# Minibinder substitutions against a Brevibacterium methyltransferase

The target was methylated-DNA--[protein]-cysteine S-methyltransferase from Brevibacterium.

Target sequence: MTRAPLMTRTVPTTPGPPEGFASAGLDSQPGPGTGGAVPEDRLSGPASALEESMVAALNAEVLARGDATELVDAAYTLMPSPMGELVVVVTDRGLLRIGFDTEELSAVLTEVAEAVGPVVVEDSGMTRTVVAELGEYFAGERRSFDIALDLRLTRGFRAEVQQALADIPFGSTMSYAEMAAHLGNPKAVRAVGTACAKNPIPLILPCHRIVRSDGSFGNYRGGHDRKQWVLDFEAGSLPLTG

Starting binder: DLDELLRELFELLRAAKRYYEDPSPEARRELLERLEKIRESGEFKEYRDKNGVRIEAYFEVDGKYVFIVLLLKDPEQ

All structures and binding outcomes described here were computed, and none was measured.

## Strand 3 and helix 1

Trial 1 made K64R in binder strand 3, and the variant's engagement with the target likely faded. Lys64 had hydrogen-bonded to the backbone of target Leu50 and lain against Leu50, Ser53 and Met54. The binder shifted, and arginine kept only Met54. A new hydrogen bond from binder Lys17 to the target's Glu70 backbone apparently did not compensate. The starting design remained the parent.

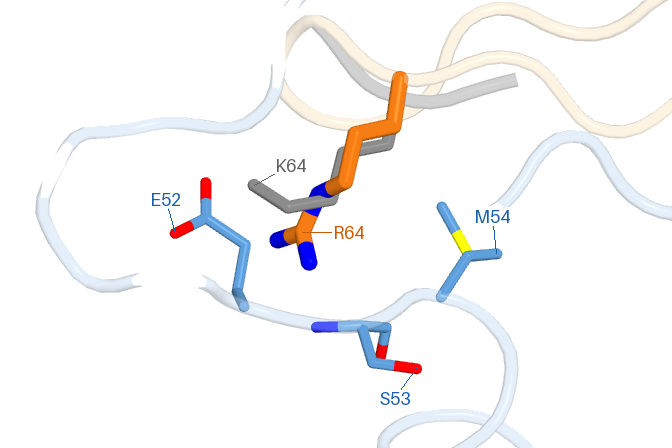
K64R near target Glu52, Ser53 and Met54, with the old binder laid onto the new pose (old side chain gray, new one orange, target residues blue). The close-ups each come from a single predicted structure, whose polar contacts are dashed; the discussion ignores those that don't recur across predictions.

Trial 2 made L6A in helix 1, and predicted affinity was lower than the parent's. Leu6 had rested on target Pro46 and Ala47, whereas alanine made no lasting contact. The loss of this nonpolar packing probably outweighed what binder Arg54 and Lys64 gained as the binder moved. Leucine was kept.

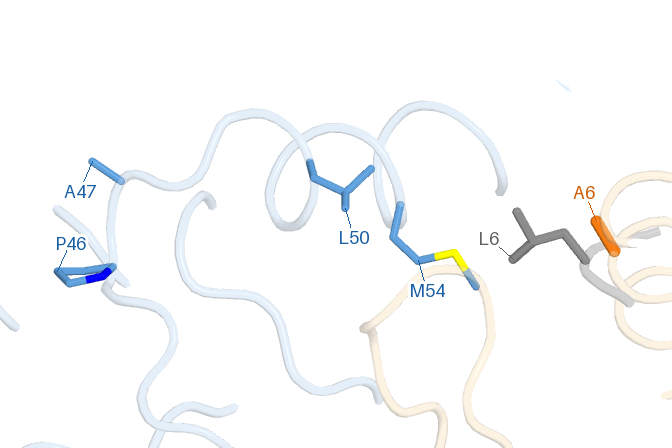
L6A with target Pro46, Ala47, Leu50 and Met54.

Trial 3 made K17Q in helix 1, and modelled affinity stood far below the parent's. Lys17 had stretched along target Leu71, Pro118 and Val119 and formed a salt bridge with Asp73. Glutamine hydrogen-bonded to Asp73 and the backbones of Glu70 and Leu71, but neutral bonds seemed a poor replacement for the charge pair. The repositioned binder also lost some packing at target Leu50 and Met54. Lysine stayed.

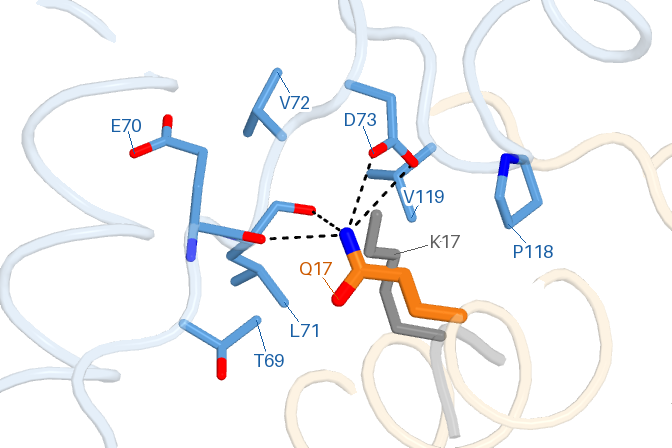
K17Q with target Glu70, Leu71, Asp73, Pro118 and Val119.

## Strands 3 and 1

Trial 4 made V69A in strand 3, which was predicted to enhance affinity. Alanine gave up valine's contact with target Ala113 but retained Thr110 and the backbone hydrogen bonding to Pro118. The binder resettled, bringing its Leu70 against Pro118 and drawing its Lys64 off target Leu50. A smaller side chain may have let the strand seat more comfortably beside the target helix. This variant became the parent.

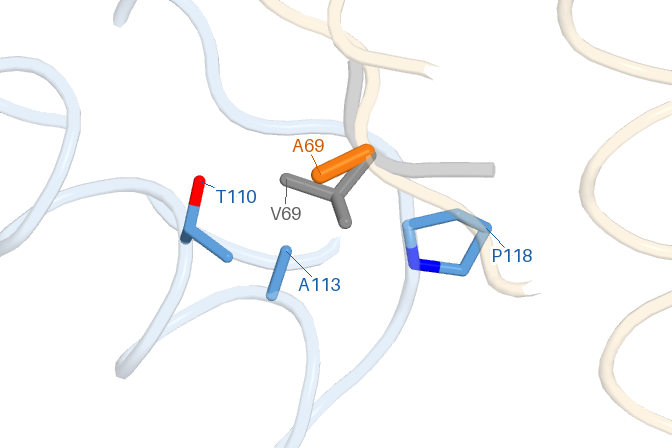
V69A with target Thr110, Ala113 and Pro118, the old binder laid onto the new pose.

Trial 5 made E43A in strand 1, and engagement likely fell sharply. Neither residue held a steady contact with the target, so local contacts did not explain the result. The binder nevertheless moved, and helix 1 lost its salt bridges from Glu11 to target Arg65 and from Arg14 to target Asp67, along with Leu13's packing against target Leu58. Glu43 may have supported the binder's own structure, and it was retained.

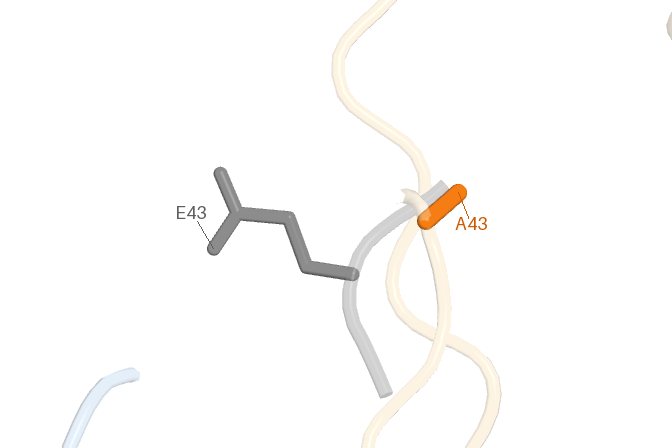
E43A, with the old binder laid onto the new pose and no target residue close enough to draw.

Trial 6 repeated K64R, now alongside Ala69, and predicted affinity was about the same as the parent's. Here Lys64 had lain against target Glu51 and Glu122 and hydrogen-bonded to Ser124. Arginine only grazed Glu122 and the stretch from Leu50 to Met54. Lysine's partners had changed since trial 1, suggesting that the cost of replacing it depended on how the binder sat. The parent was unchanged.

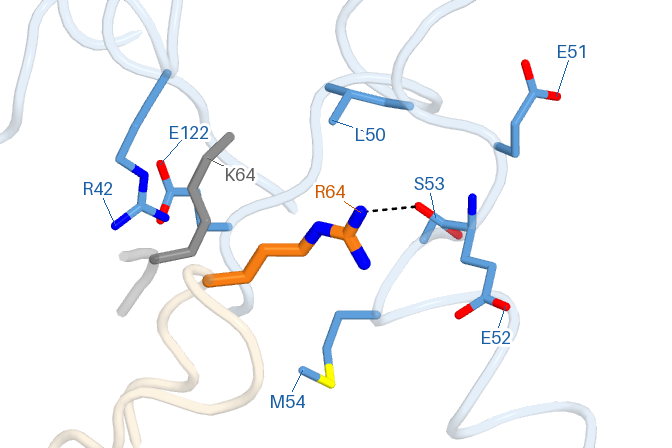
K64R with target Leu50 through Met54 and Glu122.

## Strands 2 and 3

Trial 7 made Y58W in strand 2, and computed affinity stood above the parent's. Tyr58 had made no consistent contact. Tryptophan reached target Tyr76, Leu105 and Leu109 and hydrogen-bonded to Ser106, which binder Phe67 now also touched after a change in position. The larger indole ring probably suited this patch because it offered both a broad nonpolar face and a hydrogen-bond donor. The new parent carried V69A and Y58W.

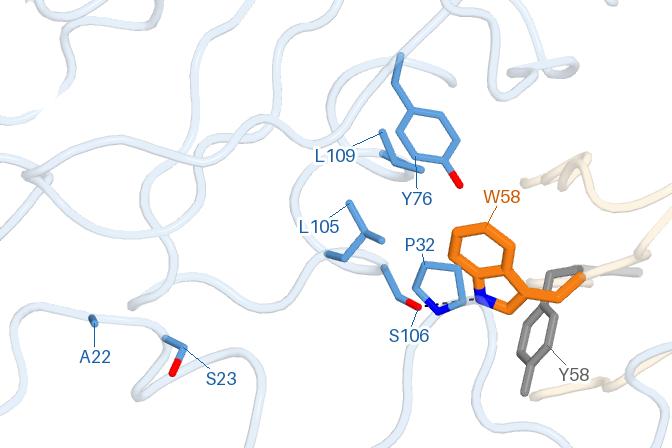
Y58W with target Tyr76, Leu105, Ser106 and Leu109.

Trial 8 made Y65R in strand 3, which was predicted to be affinity-neutral. Arginine lost tyrosine's packing against target Glu122 and formed no salt bridge with it, but the backbone hydrogen bonds to that residue survived. The main chain therefore seemed to do most of the work here. Tyrosine was kept.

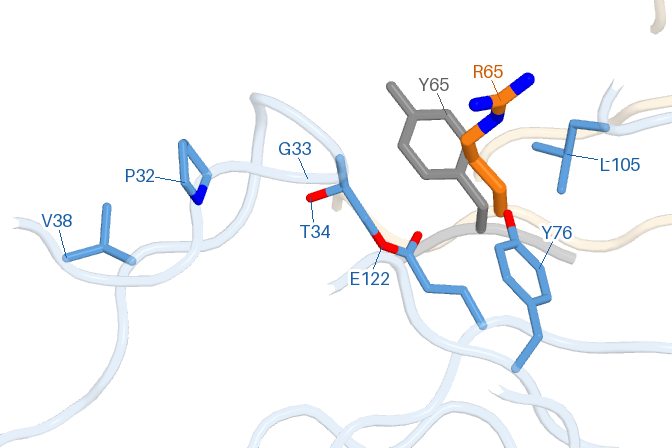
Y65R with target Tyr76, Leu105 and Glu122.

Trial 9 made I68K in strand 3, and engagement likely weakened greatly. Ile68 had only brushed target Pro118. Lysine formed a salt bridge with target Glu122, but with the binder docked in a different arrangement. Isoleucine may have helped hold the binder's strand and core in shape, a role poorly suited to a flexible, charged side chain. The substitution was dropped.

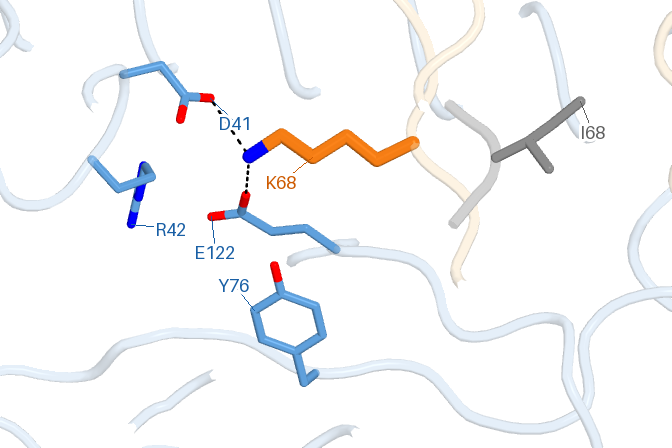
I68K with target Asp41, Arg42, Tyr76 and Glu122, the old binder laid onto the new pose.

## Helix 1, the hairpin loop and strand 3

Trial 10 made F10I in helix 1, and predicted affinity roughly matched the parent's. Phe10 had covered target Glu61, Val62, Arg65 and Leu71, while isoleucine reached only Glu61 and Leu71. As the binder adjusted, its Leu13 left target Leu58, and its Arg14 lay against target Asp67 but also near the like-charged Arg65. The full aromatic footprint appeared dispensable, though the parent kept Phe10.

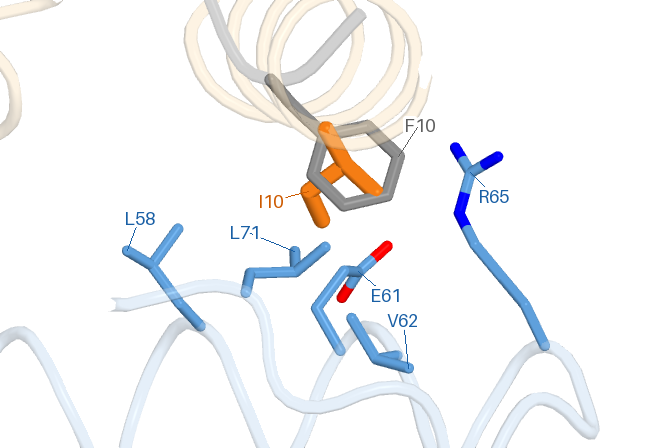
F10I with target Leu58, Glu61, Val62, Arg65 and Leu71.

Trial 11 made D62V in the loop between strands 2 and 3, and modelled affinity stood far below the parent's. Asp62 had leaned on target Leu50. The variant could not be placed reliably on the target, so its contacts were unknown. Tight turns often need backbone angles that aspartate adopts readily and beta-branched valine resists, which may have been the difficulty. Aspartate stayed.

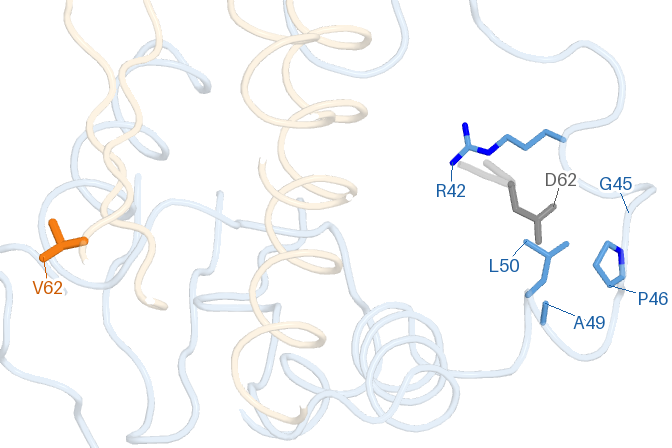
D62V near target Pro46, Ala49 and Leu50, the variant laid onto the earlier design's pose.

Trial 12 made V66I in strand 3, which was computed to be affinity-neutral. Both residues sat against target Val121, despite some movement of the binder. Both are nonpolar and favor strands, and the added carbon found no new partner. Valine was retained.

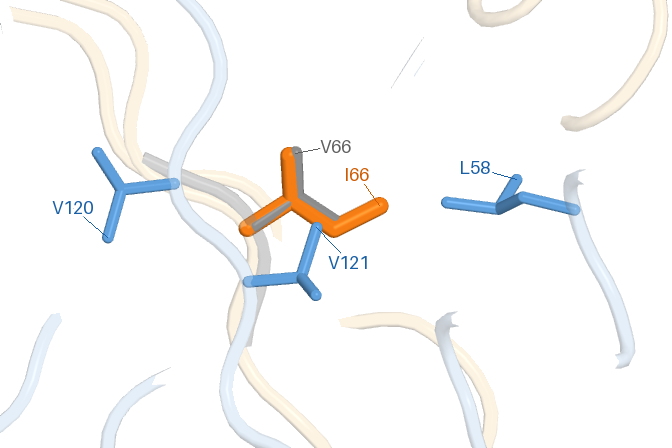
V66I with target Leu58, Val120 and Val121, the old binder laid onto the new pose.

Trial 13 made D62N in the loop, and engagement likely remained steady. The binder shifted, and asparagine only skimmed target Leu50, where aspartate had made firmer contact. Asparagine shares aspartate's size and tolerance for turns. Read with trial 11, this suggested that loop geometry mattered more than negative charge. The parent kept Asp62.

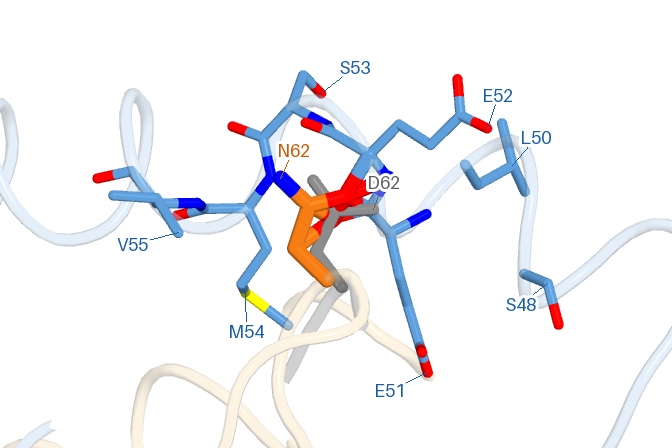
D62N near target Leu50 through Met54, the old binder laid onto the new pose.

## The paired strand and helix 1

Trial 14 made L70W in strand 3, and predicted affinity was lower than the parent's. Leu70 had fitted against target Pro118, which tryptophan hardly reached. The bulky ring may have displaced the binder. New contacts from its Tyr20, Phe67 and Ile68, with target Ala115, Thr110 and Pro118 respectively, apparently did not make up the loss. Leucine stayed.

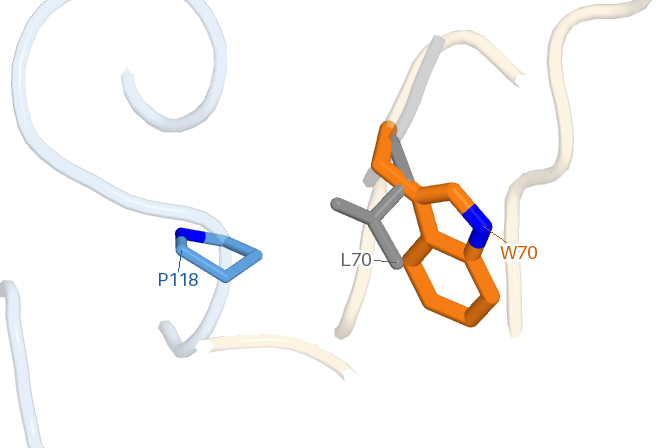
L70W with target Pro118.

Trial 15 made Y65F in strand 3, and modelled affinity stood about level with the parent's. Although the binder moved, phenylalanine preserved both the packing and the backbone hydrogen bonds with target Glu122. The hydroxyl seemed unnecessary, consistent with the main-chain role inferred in trial 8. The substitution was not carried forward.

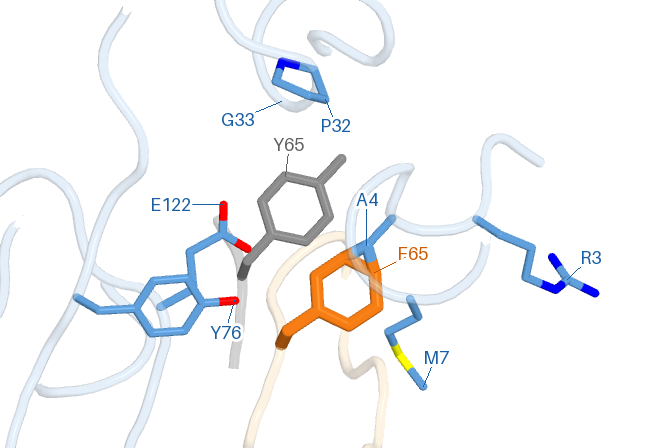
Y65F with target Pro32, Tyr76 and Glu122.

Trial 16 made F10M in helix 1, which was predicted to be affinity-neutral. Of phenylalanine's target partners, methionine kept only Leu71, and in the altered placement binder Lys17 lost its hydrogen bond to the target's Glu70 backbone. Phenylalanine, isoleucine and methionine all reached Leu71, so nonpolar contact there may have been sufficient. Phe10 was retained.

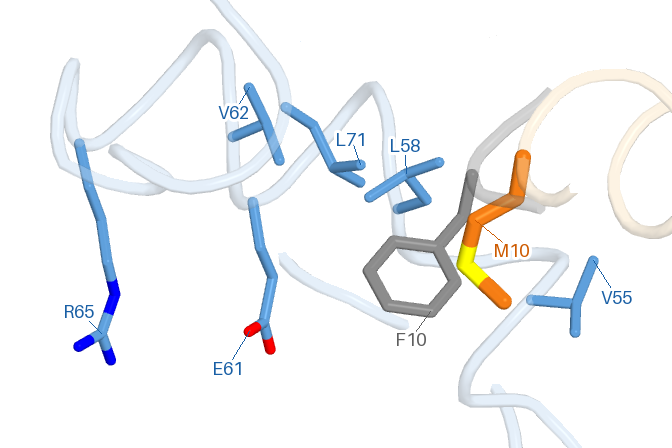
F10M with target Glu61, Val62, Arg65 and Leu71.

## The complete interface

The best design was the parent established in trial 7, carrying V69A and Y58W. Its interface was modelled with confidence, and its predicted binding was far better than the starting design's.

Final binder: DLDELLRELFELLRAAKRYYEDPSPEARRELLERLEKIRESGEFKEYRDKNGVRIEAWFEVDGKYVFIALLLKDPEQ

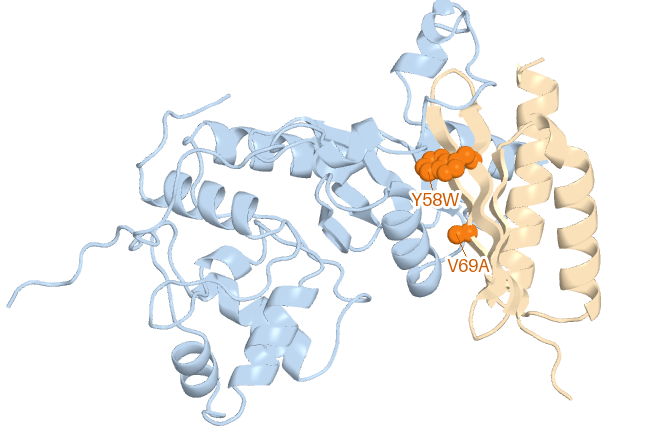
The whole final complex, with the target pale blue, the binder pale orange and the side chains that differ from the start as orange spheres.

The predictions favored a binder strand paired with the target's edge from Pro118 to Glu122, through backbone hydrogen bonds at binder positions 65, 67 and 69. Along that strand they preferred a small residue at 69, leucine at 70 and isoleucine at 68, and accepted valine or isoleucine at 66 and varied side chains at 65. On the neighboring strand, they favored tryptophan at 58 to cover target Tyr76, Leu105 and Leu109 and bond to Ser106.

On helix 1, they favored a positive charge at 17 opposite target Asp73, leucine over alanine at 6, and a sizeable nonpolar residue at 10 against target Leu71. Binder Glu11 and Arg14 added salt bridges to target Arg65 and Asp67, though neither was substituted.

The predictions disfavored valine in place of a turn-compatible aspartate or asparagine at 62, lysine at 68 and tryptophan at 70, and arginine at 64 was at best neutral. They also favored keeping Glu43 and Ile68, whose replacement was very costly even though they had little or no contact with the target.